# Redesigning a minibinder against a PTS system IIA component

Our target is the IIA component of a PTS system from Bacillota.

Target sequence: MFKKIKSLLSNDKSDVQQENLNEVFVSPISGEIISLDDVPDEVFSQRMMGDGFAIQPENGDVFSPVDGTITAVFPTKHAISIKSESGVEILIHFGLDTVNLNGEGFQVYVEEGNQVKAGDMLLKVNIEEIKDKVPSLIVPIIFMDLNGKNFSYNTGKVTAKEPNIITLK

Starting binder: PTEEEKEAIEWLAKALGDENMRKLFDFLSEKGREEEIEELLEILKEVAKNRRRAKAIRQAAIDLVTEEI

This is the structural model for those sequences.
């Protein structure tokens, strides 16, 4: 932890890139988009780590929603964070209480520092293996830092890599 | 959290426009992460407060919360 904090502080370089219009954001997962208000976990529903949305996953294939850089892959593999080219910082958290699986059922395809394109595979989750071991498979997608942008989205069915599922401006 | 720690958390909330900073640190305290809380807030005092430093502290707190969920 402390080494990572010191790295964050020593990397004190300005990242105030003025974004262009219409950064691409594709659905990271096939499933159903729902509001964070409907996630049965107060950390997410109260937006303690940021605003966003969630997906009820149809399967466990997880793809990068943006072009960017992987900023963290948690040791328990249940969460990955990405910084987009426009500076938006995104957390993908697969399932609820999934930290307690200690990586069981999770296959990671990236590591911290990797550059990714929208649609690149990040993670495969064996949801049949884990579904009875956790209270929910719901996947919060959290904008930890919107870098001055706003977002909007529509609830409903989406397919992985589907474009235009949200608007970032 | 000490009174000094509460003041630092309030500064972070204001500097970042993020009212949830209090909730994040309350969650970490409930999970027994007091040493990490103290270290994050001490780093903030050491490096002169600025917005980029505040963002780094917030990110570190989010990472700690993610380790609990």

Every structure here is modelled, and every verdict on binding is a prediction drawn from those models rather than a measurement.

## T66S

We begin in the binder's fourth helix, where T66 rests against target F74 and hydrogen-bonds through its backbone to target H78. Once serine is introduced, the predicted interaction weakens. The variant has no reliable pose. Serine lacks threonine's methyl group, so the site probably needs that nonpolar bulk.

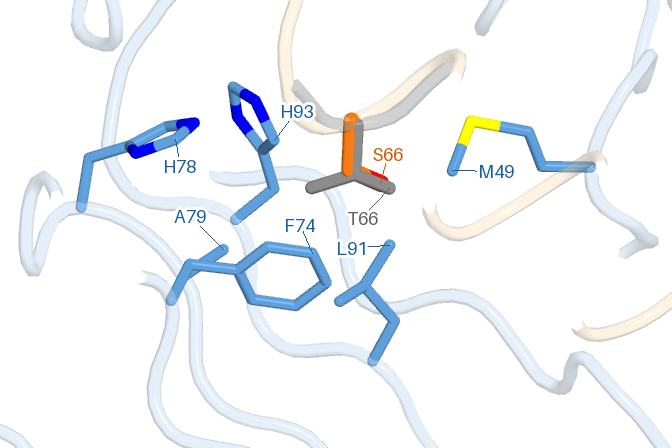
T66S near target F74, H78 and L91, with the old side chain gray, the new one orange and target residues blue. These views use one predicted model apiece and draw its polar contacts as dashes; the text follows the consensus of the predictions, so the two can differ.

## R58E

On the same helix, R58 hydrogen-bonds to the backbone of target M49 and M144. Glutamate here is predicted to make a poorer binder than the running best. No dependable pose emerges. Arginine can donate hydrogen bonds to backbone carbonyls, which glutamate presumably cannot do.

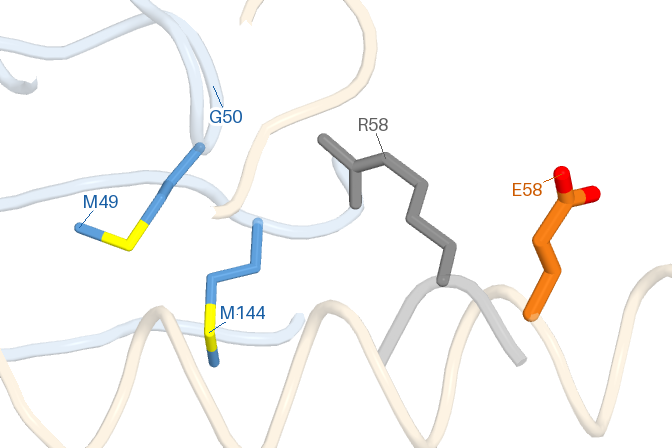
R58E laid onto the earlier design's pose, with target M49, G50 and M144.

## I69N

The binder's last residue, I69, nestles against target V43, F44 and H93, while its backbone bonds to H93, D97 and T98. For predicted binding, asparagine is detrimental. The model cannot place this variant with confidence, perhaps because a polar amide suits these largely greasy neighbors poorly.

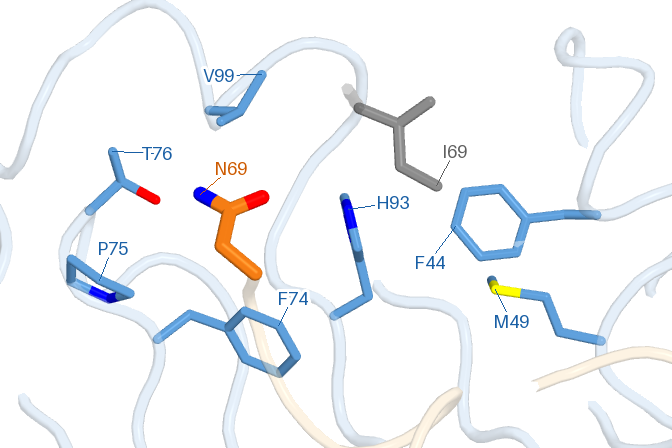
I69N laid onto the earlier design's pose, near target F44, M49 and H93.

## E39P

In the binder's third helix, E39 touches target F2. We replace it with proline, and the call is weaker predicted binding than the running best. The pose becomes uncertain. Proline lacks the amide hydrogen a helix relies on, so it may disturb the binder's own fold.

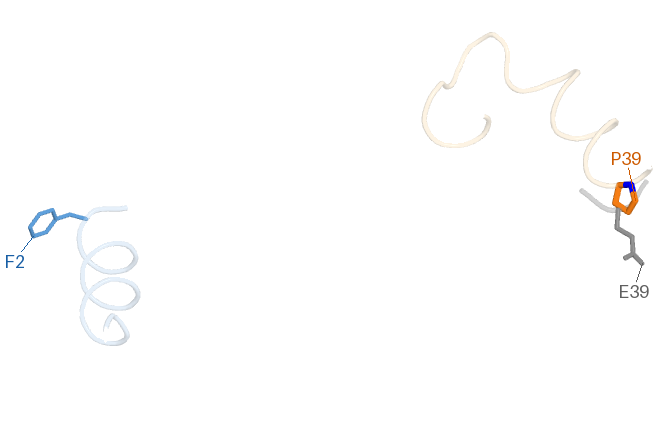
E39P with target F2.

## R52E

Back in helix four, R52 lies against target S14. One would expect the R52E variant to bind far more tightly than the running best, so we carry it forward. Yet the glutamate makes no lasting target contact. The charge reversal might help the binder's own helix, but the contacts do not explain the gain.

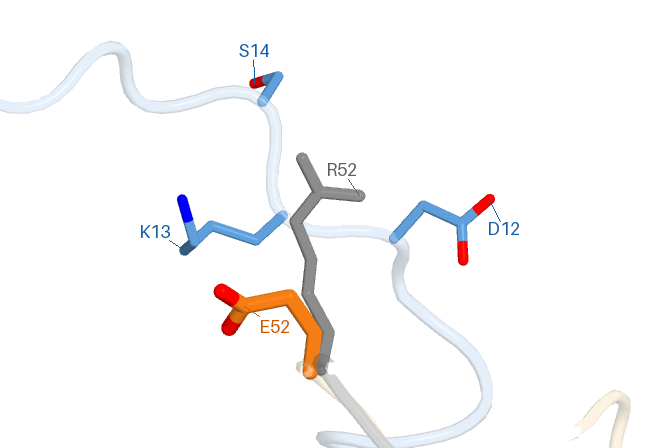
R52E with target D12, K13 and S14.

## Q59R

Q59, also in helix four, leans on target M144. Taken alone, the Q59R variant is predicted to bind less tightly than the running best. Arginine keeps that contact, hydrogen-bonds to target T71 and S81, and forms a salt bridge with E89, while binder K23 gains a hydrogen bond to target Q46. But the arginine also approaches target K4, and repulsion between like charges may outweigh those additions.

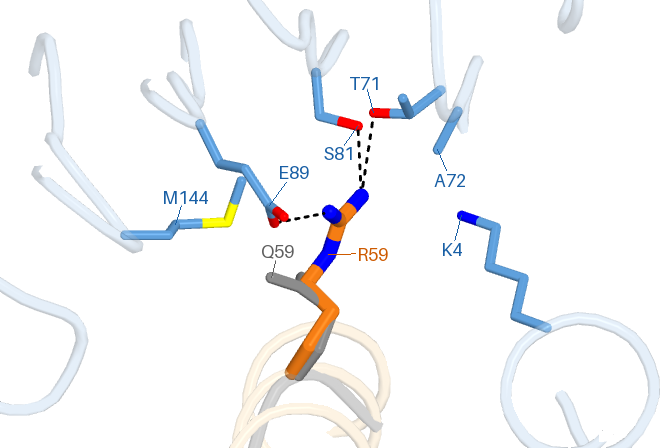
Q59R with target K4, T71, S81, E89 and M144.

## E39P revisited

Now E39, the helix-three residue touching target F2, becomes proline in the design carrying R52E. With this replacement, the modelled interaction weakens sharply. Again there is no trustworthy pose, consistent with a disrupted helix.

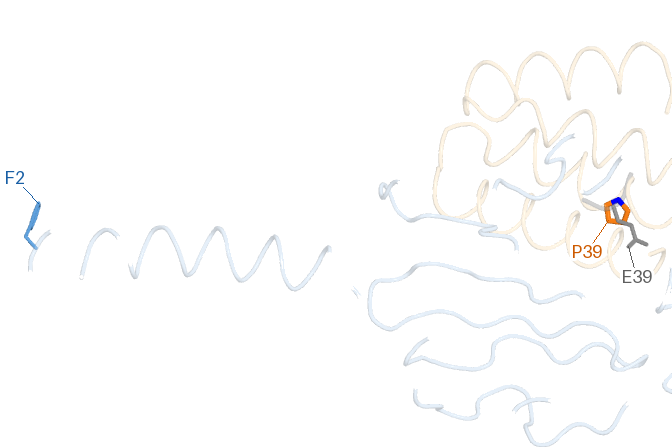
E39P with target F2.

## K23Q

We move to the binder's second helix, where K23 lies against target M48. Glutamine here is expected to give a poorer binder than the running best. It keeps the M48 contact and hydrogen-bonds to target Q46, so the contacts offer no clear reason for the decline.

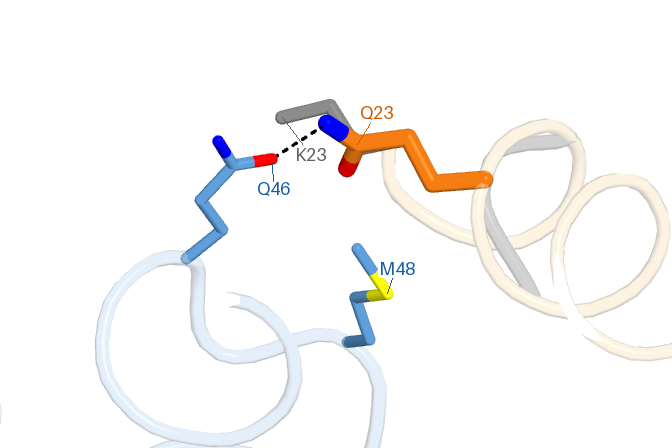
K23Q with target Q46 and M48.

## I69L

We return to I69, beside target V43, F44 and H93, and make it leucine. For binding, the replacement is predicted to be about neutral, and we keep isoleucine. Leucine retains those neighbors and the backbone bonds to D97 and T98, adds target M49, and loses the hydrogen bond to H93. Binder K23 also bonds to target Q46. A similarly sized aliphatic side chain apparently serves about as well.

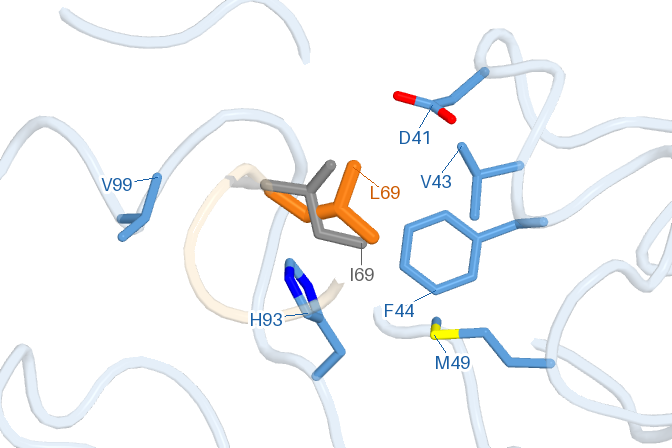
I69L with target V43, F44, M49 and H93.

## R58V

Here R58, with its bonds to the backbone of target M49 and M144, becomes valine. The computed verdict is much weaker binding than the running best. The variant finds no convincing pose, plausibly because valine has neither the reach nor the donors for those bonds.

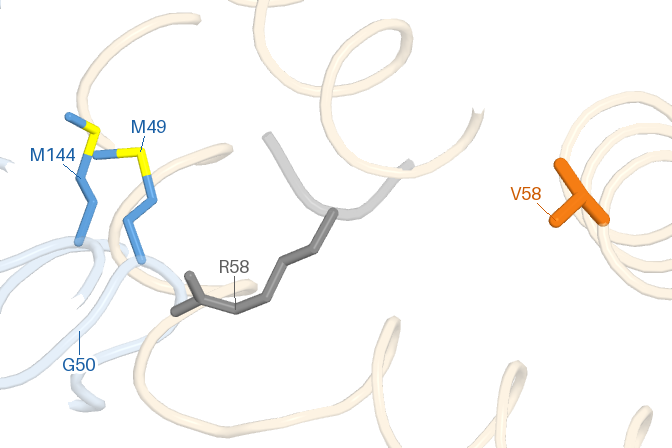
R58V laid onto the earlier design's pose, with target M49, G50 and M144.

## I69H

Next, histidine takes the place of I69 against target V43, F44 and H93. One would expect this variant to bind far more weakly than the running best. Its placement is unresolved. Alongside asparagine and leucine, this suggests a site that prefers aliphatic side chains to polar ones.

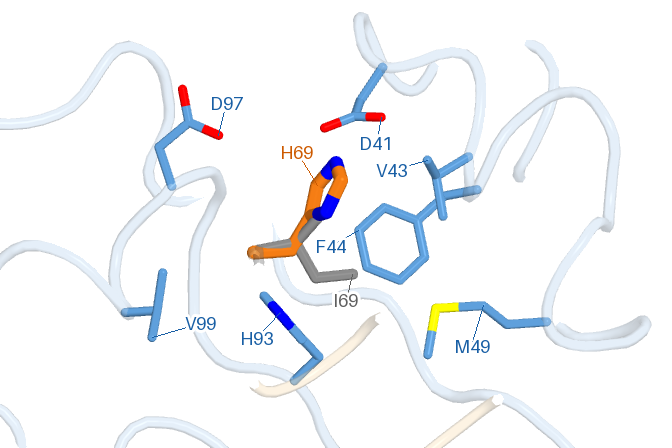
I69H with target V43, F44, M49 and H93.

## E46Y

Binder E46, in helix three, has no persistent contact with the target. On its own, E46Y is predicted to give tighter binding than the running best, and we keep it alongside R52E. Tyrosine makes no lasting contact either, although binder K23 gains its hydrogen bond to target Q46. That bond also appears in variants that bring no improvement, so the benefit remains unexplained.

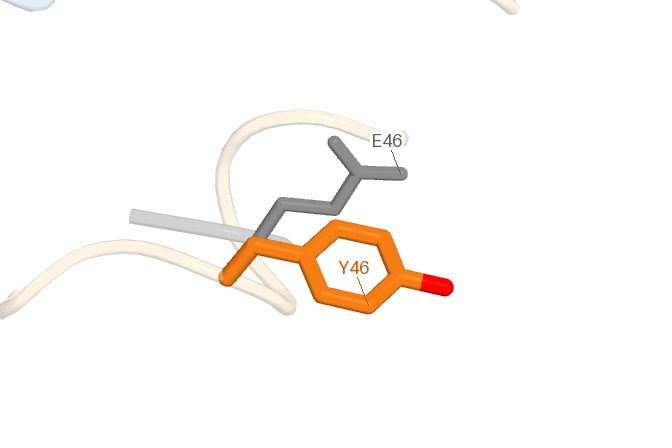
E46Y, with no target residue close enough to be drawn.

## T66V

T66, resting on target F74 with its backbone bonded to H78, now becomes valine. Once this replacement is in, the predicted interaction strengthens, and it joins the running best. Valine keeps both contacts and adds target M49 and L91, though binder K23 loses its hydrogen bond to Q46. Notice the series: serine removes a methyl, whereas valine swaps the hydroxyl for another methyl. The site appears to reward nonpolar packing.

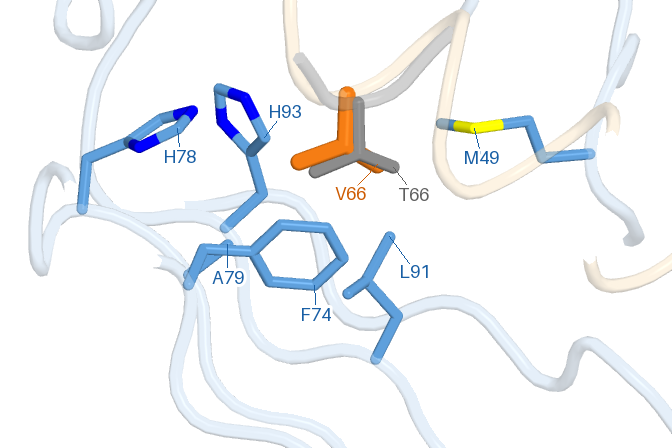
T66V with target M49, F74, H78 and L91.

## K23R

Binder K23 now touches both Q46 and M48 of the target. With arginine there, the prediction is a poorer binder than the running best. It hydrogen-bonds to Q46 and stays on M48, which binder N20 now touches too. As with glutamine, a hydrogen bond does not guarantee a gain, and the contacts leave the loss unexplained.

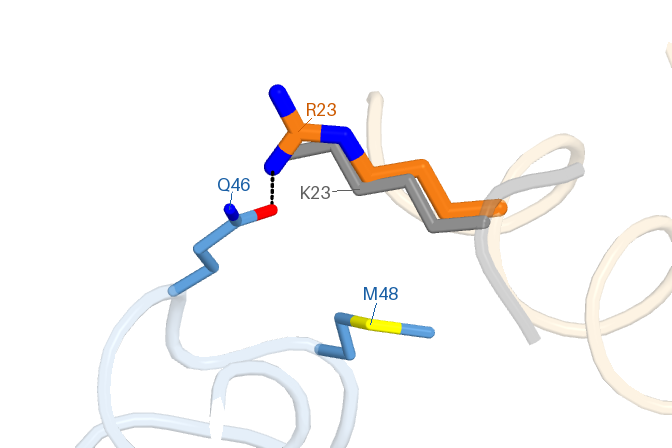
K23R with target Q46 and M48.

## L24I

Next door in helix two, L24 sits against target M48. For predicted binding, isoleucine is strongly detrimental. The M48 contact survives, and binder N20 and V65 also meet that residue, so lost contacts are not the explanation. Isoleucine branches close to the backbone, which may strain the helix or its packing.

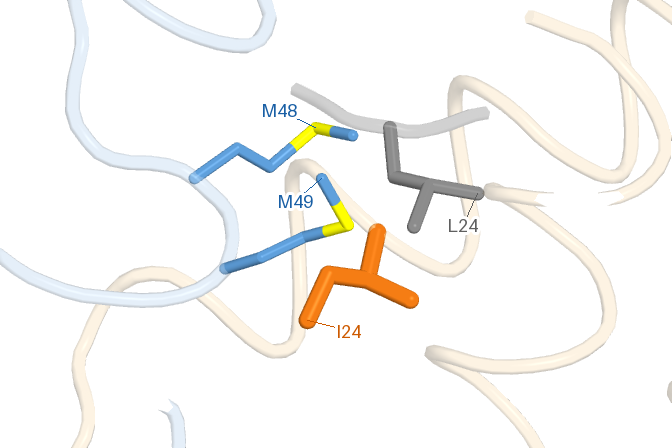
L24I with target M48 and M49.

## R58A

Now alanine replaces R58, the partner of the target's backbone at M49 and M144. The prediction is greatly weakened binding relative to the running best. Alanine makes no sustained target contact. Acidic, branched and small replacements all fare worse, pointing to arginine's hydrogen bonds as an anchor.

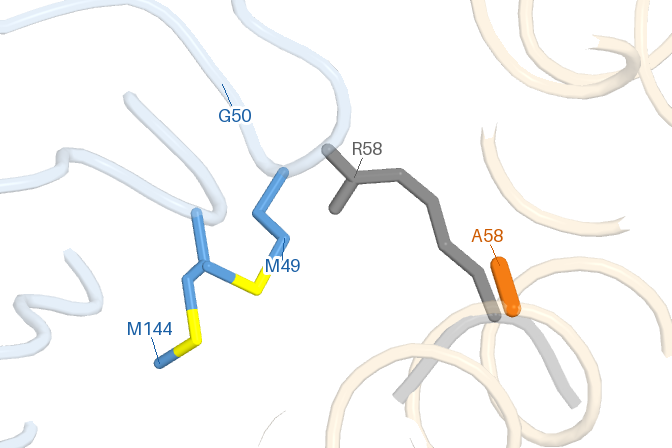
R58A with target M49, G50 and M144.

## L24M

L24, against target M48, becomes methionine. One would expect this variant to bind about as tightly as the running best, and leucine stays. Methionine only grazes target M48 and M49. Like leucine, it has no branch next to the backbone, so shape may matter more here than close contact.

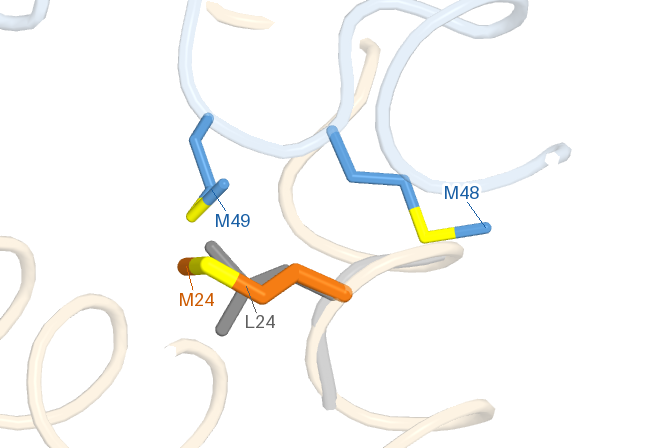
L24M with target M48 and M49.

## Q59I

Q59, leaning on target M144, becomes isoleucine. Taken alone, this variant is predicted to bind about as tightly as the running best, which we retain. Isoleucine leaves M144 and just brushes target K4 and E89. Elsewhere, binder K55 settles against target D145, and target M49 trades its contact with binder V66 for one with I69. The position seems to tolerate an uncharged replacement better than a positive one.

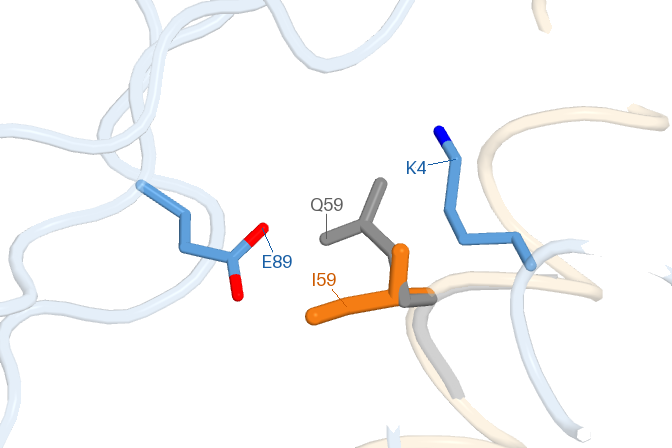
Q59I with target K4 and E89, the old binder laid onto the new pose.

## What this target wants

The best design overall carries E46Y, R52E and T66V. It has a confidently modelled interface and is predicted to bind far better than the start.

Final binder: PTEEEKEAIEWLAKALGDENMRKLFDFLSEKGREEEIEELLEILKYVAKNRERAKAIRQAAIDLVVEEI

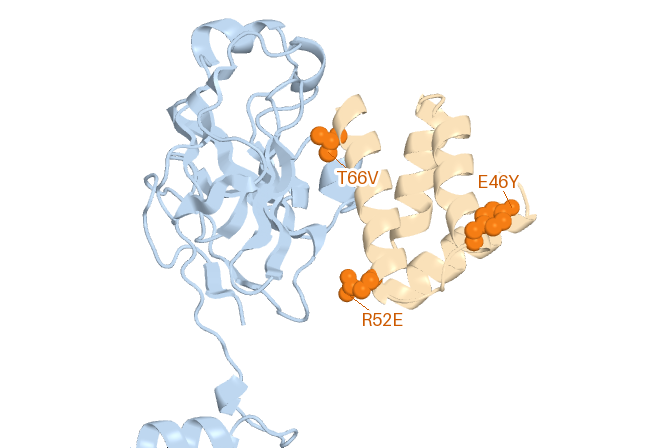
The final complex, with the target pale blue, the binder pale orange and side chains that differ from the start as orange spheres.

The predictions favor an interface carried by the binder's second and fourth helices and its final residue. They call for arginine at binder position 58, bonding to the backbone of target M49 and M144; valine at 66, against M49, F74 and L91; and isoleucine or leucine at 69, beside V43 and F44. Near target M48, they prefer lysine at binder position 23 and leucine or methionine at 24. Binder N20, F27, K55, I62, D63 and V65 also make contacts but go untested. Away from the contacts, tyrosine at 46 and glutamate at 52 are favored for unclear reasons.

The same predictions argue against giving up the binder's R58, and against serine at 66, polar side chains at 69, arginine at 59, glutamine or arginine at 23, isoleucine at 24 and proline at 39.